# Editing a minibinder against an H-NS family protein

The target was an H-NS histone family protein from Falsigemmobacter, possibly a single domain of it.

Target sequence: MSAPLLTREDLRDLPLEELKELQKIINSAVDDYYKLQVEKALAEAQQVADKYGVDVADVISGLQKSETKKQARATRAKKAPKIKYQHPYNRSLSWTGRGRTPTWIEDLLEGGMTMDELRVE

Starting binder: SNNRDLFEELHPVLVRIGEQRMRERFSRIGGPDSLSDEEIEAAVEALRALADDIRDDYVDEVDRASLAEAIELIGEAYADLYDAAAAQ

Modelled complex:
């Protein structure tokens, strides 16, 4: 572990405006670091797809942009996915049975319902 | 089969993309969207667990449509966790 580059004493006499500018610079550097890591991982994903001769461009593009994923997910939701469980009172809450149990299911189970009562079949 | 091998190679890369995107979004100092190290680790672990469950459900499926569905579900899991964390 190296010594920290900056300490509280290094910054103690700076006006607030300068402290906020440093905060923006640090956040930008951290953002750049993680953007580079994401770009490297996206390139690796493309290399795997090329190895097997498949096109994963839409998935990779969606992983880069959260707002684009919201639009793609809303459009994809029209394609009747394999839903196994449905909230009895809120039709927008459904679950395919895949992955971790959603919080709304856990809440209903604590309230006395069973998984069988939530199944759509 | 070729689809199973593709998914096994691609799955850990997709999970890593999701983890790095969460850290990019939520590691800001003093921002409205910052999370503690513990909260970021919890979100990353939730993504990994969800993606592993999707892998386990689809790893024995050998057709292209099942593989495509599994990949889309991992992406949706990331988007859901990312949006839930951003709404905090």
């Amino acid at each position: 572990m190296s010594a920290p580059l900056l300490t509280r004493e290094d910054l103690r006499d700076l006006p607030l405006e300068e402290l906020k500018e440093l905060q923006k610079i640090i956040n930008s550097a951290v953002d750049d670091y993680y953007k580079l890591q994401v770009e490297k991982a996206l390139a690796e994903a493309q290399q795997v797809a090329d190895k097997y001769g498949v096109d994963v461009a839409d998935v990779i593009s969606g992983l880069q942009k959260s707002e684009t994923k919201k639009q793609a997910r809303a459009t994809r939701a029209k394609k009747a996915p394999k839903i196994k469980y449905q909230h009895p009172y809120n039709r927008s809450l459904s679950w395919t049975g895949r992955g971790r149990t959603p919080t709304w299911i856990e809440d209903l189970l604590e309230g006395g319902m069973t998984m069988d009562e939530l199944r759509v079949e | 089969s070729n689809n199973r091998d593709l998914f096994e190679e691609l799955h850990p890369v997709l999970v890593r993309i999701g983890e790095q995107r969460m850290r990019e979004r939520f590691s800001r100092i003093g921002g409205p969207d910052s999370l503690s190290d513990e909260e970021i680790e919890a979100a990353v672990e939730a993504l990994r667990a969800l993606a592993d469950d999707i892998r386990d459900d689809y790893v024995d499926e050998v057709d292209r449509a099942s593989l495509a569905e599994a990949i889309e579900l991992i992406g949706e899991a990331y988007a859901d966790l990312y949006d839930a964390a951003a709404a905090q």

All structures and binding effects described here were computed, not measured.

## Ile29Val and Tyr82Trp

Ile29Val with Tyr82Trp was expected to reduce affinity. The binder's loop residue Ile29 had rested against target Gln23, its backbone hydrogen-bonding to Gln23 and Asn27, while Tyr82 had no stable partner. The variant could not be placed reliably, leaving the cause open.

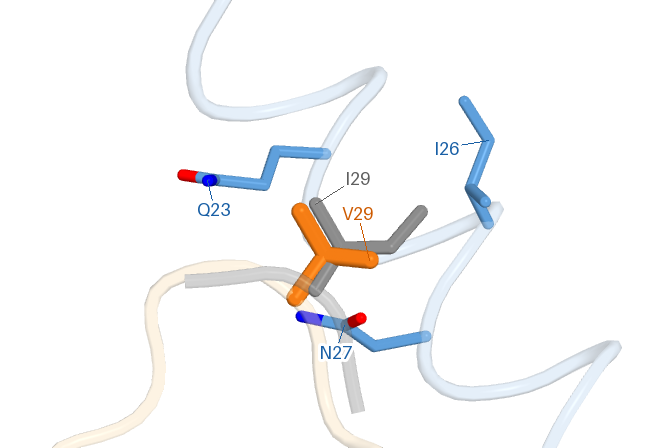
Ile29Val beside target Gln23, Ile26 and Asn27, with the old side chain gray, the new one orange and target residues blue. Dashes in these pictures mark polar contacts in a single prediction; the discussion ignores those that don't recur across predictions.

## Leu10Tyr and Tyr82Gln

Predicted affinity was far lower with Leu10Tyr and Tyr82Gln. Leu10, on the binder's first helix, had fitted against target Ala45 and Val48. No dependable binding mode emerged, perhaps because tyrosine was too bulky for that patch.

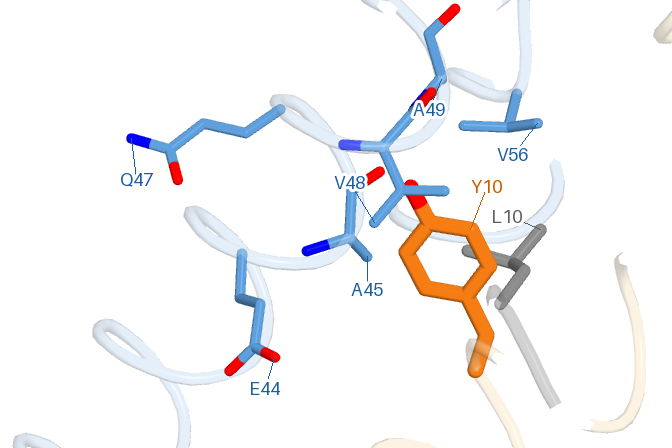
Leu10Tyr, overlaid on the earlier pose, near target Ala45 and Val48.

## Gln20Pro, Arg28Gln and Ile29Leu

Gln20Pro, Arg28Gln and Ile29Leu together were strongly disfavored by the calculation. Binder Gln20 had touched target Gln37, and Arg28 had formed a salt bridge with target Asp31. The new placement was uncertain, but proline could have disrupted the first helix, and glutamine lacks the charge for that bridge.

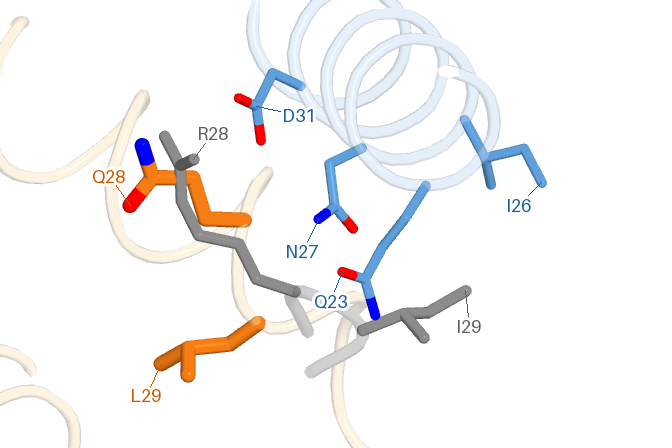
Ile29Leu and Arg28Gln, overlaid on the earlier pose, near target Gln23, Asn27 and Asp31.

## Leu6Tyr and Leu10Trp

The design carrying Leu6Tyr and Leu10Trp underperformed in silico. Between them, the binder's leucines had covered target Ala45, Val48, Tyr52 and Val54. The complex was not confidently modelled; larger rings may have crowded this hydrophobic surface.

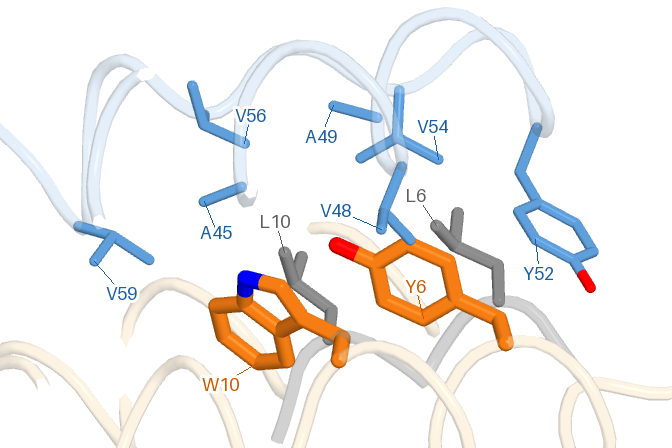
Leu6Tyr and Leu10Trp near target Ala45, Val48, Tyr52 and Val54.

## Arg16Asn, Arg23Asn and Tyr78Asp

Combining Arg16Asn, Arg23Asn and Tyr78Asp was predicted to be very harmful. Binder Arg16 had paired with target Glu44, Arg23 had lain against target Tyr34, and third-helix Tyr78 against target Leu63. No trustworthy pose resulted, and these short polar replacements probably sacrificed both charge pairing and packing.

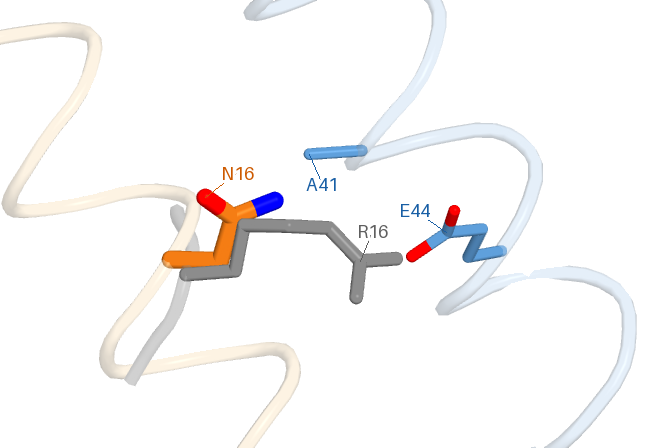
Arg16Asn near target Ala41 and Glu44.

## Val13Ile, Ile17Ala and Ile71Gln

Val13Ile, Ile17Ala and Ile71Gln were together expected to enhance affinity, and this design became the running best. Binder Ile13 kept valine's contacts with target Ala41, Glu44 and Ala45, whereas Ala17 only grazed a patch that isoleucine had covered. On the third helix, Gln71 traded target Val59 for Val54 and Asp55, hydrogen-bonding to the latter's backbone.

That bond and the larger side chain at 13 may have helped, though neither was isolated. The binder also shifted, bringing its Glu24 close to the like-charged target Asp31.

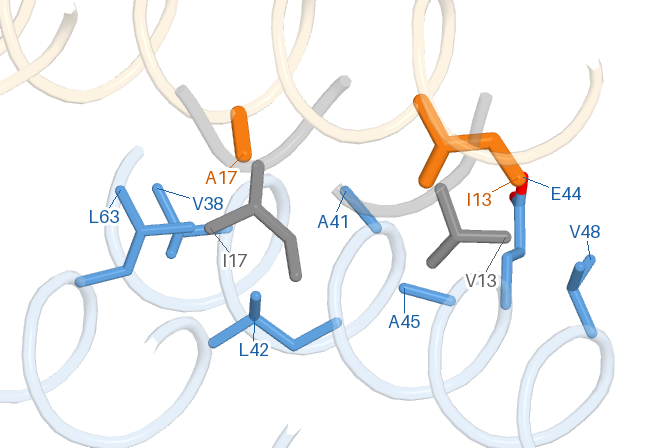
Val13Ile and Ile17Ala near target Val38, Ala41, Leu42, Glu44 and Ala45.

## Leu6Glu, Arg23Asp and Glu72Ala

Against the new running best, Leu6Glu, Arg23Asp and Glu72Ala gave much lower predicted affinity and no reliable pose. Binder Leu6 had contacted target Tyr52 and Val54, Arg23 had contacted target Tyr34, and Glu72 had lacked a steady partner. Carboxylates presumably suited those packing sites poorly.

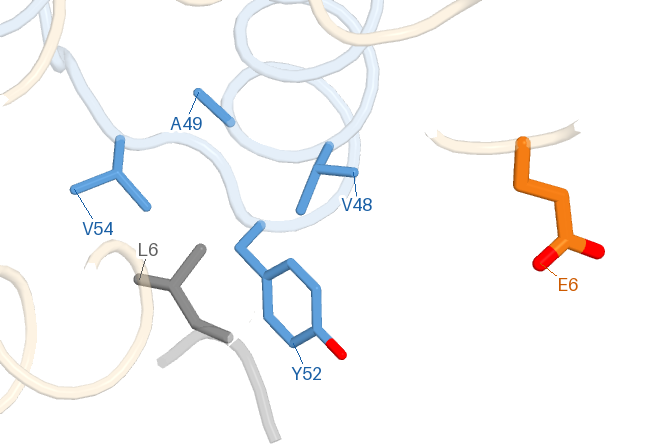
Leu6Glu, overlaid on the earlier pose, near target Val48, Tyr52 and Val54.

## Leu6Glu and Glu69Arg

The calculation also strongly disfavored Leu6Glu paired with Glu69Arg. Binder Glu69 had only brushed target Arg119. The binding mode was again unresolved, but suspicion fell on the recurring Leu6Glu, which would put a charge against hydrophobic side chains.

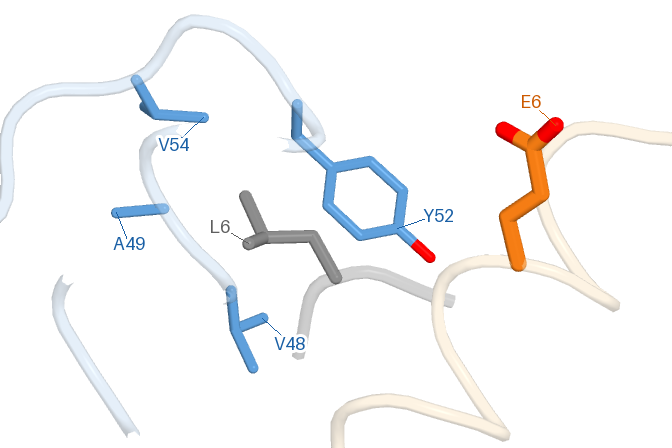
Leu6Glu, overlaid on the earlier pose, beside target Ala49, Tyr52 and Val54.

## Arg64Glu and Ile74Tyr

Arg64Glu with Ile74Tyr was predicted to be harmful. The binder's second helix lost the contact between Arg64 and target Met115, although Tyr74 reached target Val59 better than isoleucine had. The pose moved, and binder Arg21 lost its hydrogen bond to the target's Leu63 backbone. These losses may have outweighed the added packing.

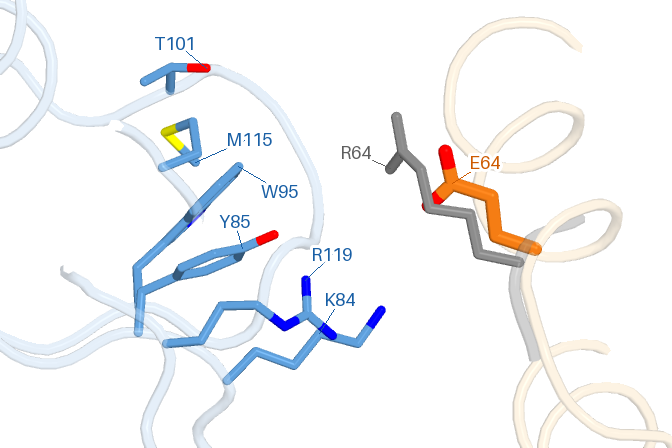
Arg64Glu near target Lys84, Met115 and Arg119.

## Ala17Ile and Gly18Ile

Ala17Ile with Gly18Ile outperformed the running best in silico and replaced it. The restored binder Ile17 packed against target Ala41 and Leu42, while Ile18 made no lasting contact. As the binder resettled, its Arg28 met target Asn27, its third helix engaged target Lys69 and Arg73, and some contacts with target Leu63 disappeared. Refilling the hydrophobic patch plausibly helped, but replacing a flexible glycine could also have steadied the first helix.

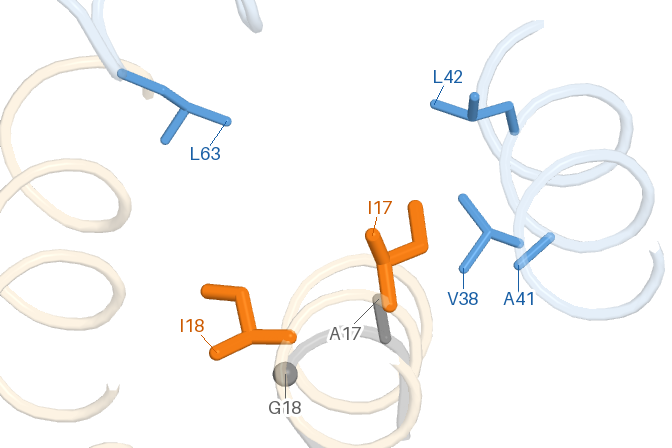
Ala17Ile and Gly18Ile near target Val38, Ala41, Leu42 and Leu63.

## Glu8Leu and Glu24Ala

Predicted affinity was higher with Glu8Leu and Glu24Ala, and both were carried forward. Binder position 8 had no steady target contact before or after. Ala24 still touched target Tyr34 but no longer held a negative charge beside target Asp31, so relief of repulsion was the likeliest explanation. The pose also adjusted, settling binder Tyr78 and Tyr82 on target Leu63 while the recent contacts with target Lys69 and Arg73 were lost.

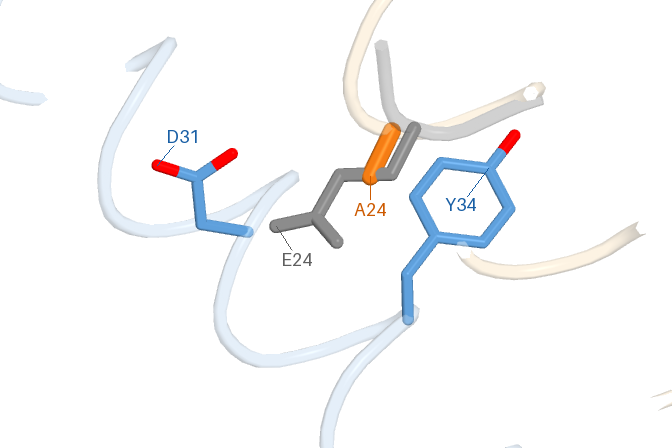
Glu24Ala beside target Asp31 and Tyr34.

## Leu14Phe and Ile29His

Leu14Phe with Ile29His was predicted to be harmless but no improvement, so the running best stayed. Binder Phe14 extended leucine's contact with target Ile60 to Val56 and Val59. His29 kept the backbone hydrogen bond to target Asn27 but gave up packing on Gln23 and Ile26. A shift also cost contacts with target Tyr52 and Val54, and gains and losses may have cancelled.

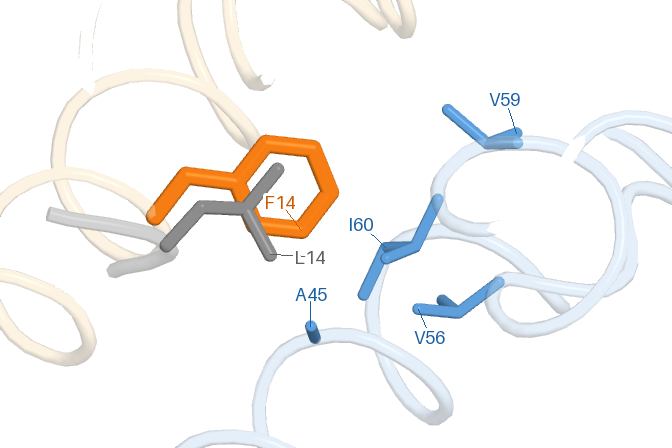
Leu14Phe among target Ala45, Val56, Val59 and Ile60.

## Asp57Asn, Tyr58Asn and Ile74Phe

Asp57Asn, Tyr58Asn and Ile74Phe were disfavored as a set. Neutralizing binder Asp57 removed its salt bridge with target Lys84, while position 58 remained without a partner. Phe74 contacted target Leu63 instead of Val59, and the repositioned third helix lost its packing on target Val54. A new bridge from binder Asp53 to target Arg98 apparently did not compensate.

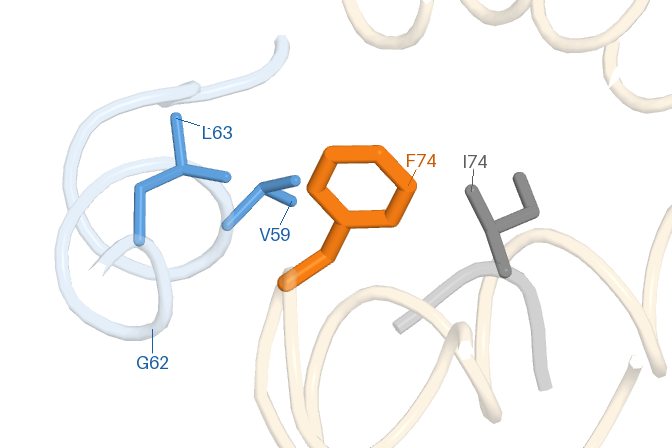
Ile74Phe, with the earlier binder overlaid on the new pose, near target Val59, Gly62 and Leu63.

## Glu9Trp and Ile29His

Glu9Trp with Ile29His was expected to reduce affinity sharply, and gave no convincing pose. Binder Glu9 had bridged to target Lys51, hydrogen-bonded to Tyr52 and packed against Val48 and Tyr52. Since His29 had been tolerated alongside Phe14, losing glutamate's polar interactions was the more probable cause.

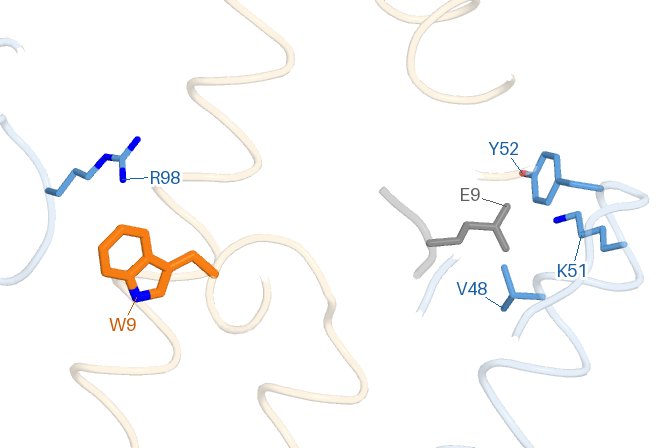
Glu9Trp, overlaid on the earlier pose, near target Val48, Lys51 and Tyr52.

## Asn2Ala, Asp5His and Leu14Ala

The design with Asn2Ala, Asp5His and Leu14Ala underperformed badly in silico. Binder Asn2 and Asp5 had both leaned on target Tyr52, and Leu14 on target Ile60. Alanine at 14 may have left a cavity, but without a dependable structure the effects could not be separated.

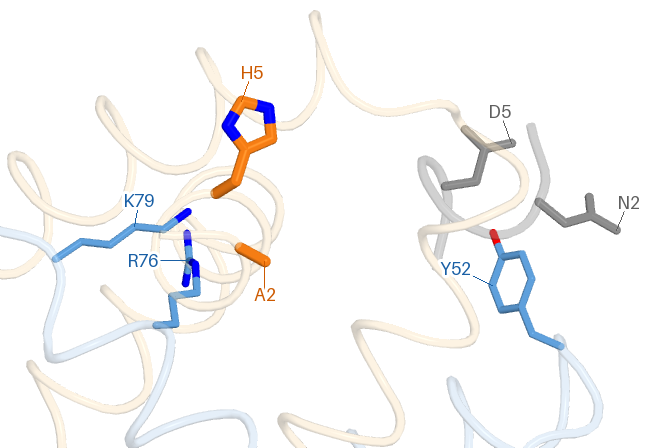
Asp5His and Asn2Ala, overlaid on the earlier pose, near target Tyr52.

## Ile17Pro, Ala24Glu and Ile74Leu

Ile17Pro, Ala24Glu and Ile74Leu gave far lower predicted affinity. Binder Pro17 still touched target Val38, Ala41 and Leu42, and Leu74 still met target Val59, but Glu24 returned a negative charge to the vicinity of target Asp31. That repulsion and the strain of a mid-helix proline probably both contributed.

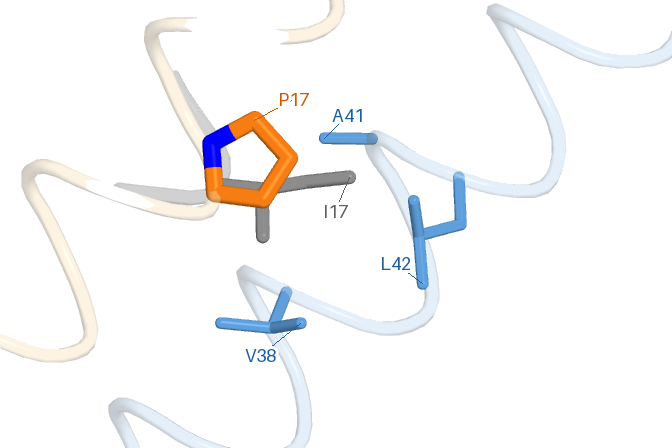
Ile17Pro against target Val38, Ala41 and Leu42.

## The resulting design

The best design overall was the one produced by Glu8Leu and Glu24Ala. It differed from the start by Glu8Leu, Val13Ile, Gly18Ile, Glu24Ala and Ile71Gln, and had a confidently modelled interface and far higher predicted affinity.

Final binder: SNNRDLFLELHPILVRIIEQRMRARFSRIGGPDSLSDEEIEAAVEALRALADDIRDDYVDEVDRASLAEAQELIGEAYADLYDAAAAQ

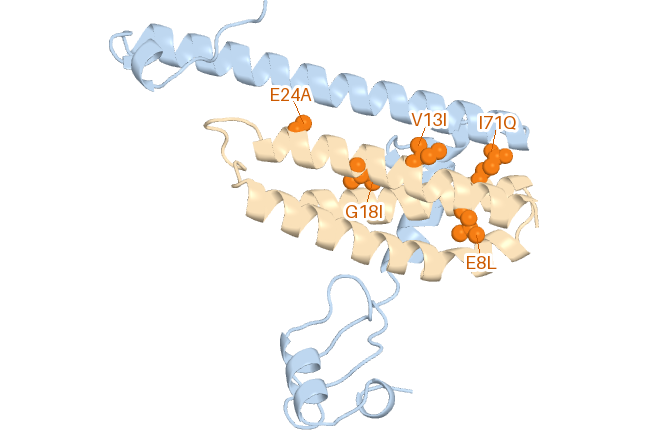
The final complex, with the target pale blue, the binder pale orange and side chains that differ from the start as orange spheres.

## What the target wants from a binder

The predictions favored aliphatic side chains along the binder's first helix: leucine at 6 and 10 and isoleucine at 13 and 17, covering the target from Val38 to Val54. Position 14 accepted leucine or phenylalanine against target Ile60. On the third helix, Leu67, Gln71, Ile74, Tyr78 and Tyr82 covered target Val54, Val59, Ile60 and Leu63.

Around this core, the favored designs kept complementary charges: binder Glu9 with target Lys51, Arg16 with Glu44, Arg28 with Asp31, and Asp57 with Lys84. A small neutral residue was preferred at binder position 24, beside target Tyr34.

The calculations argued against acids at binder positions 6, 23 and 24, large rings at 6, 9, 10 and 74, alanine at 14, and proline within the first helix. Because edits always came in groups, each of these preferences remained an inference.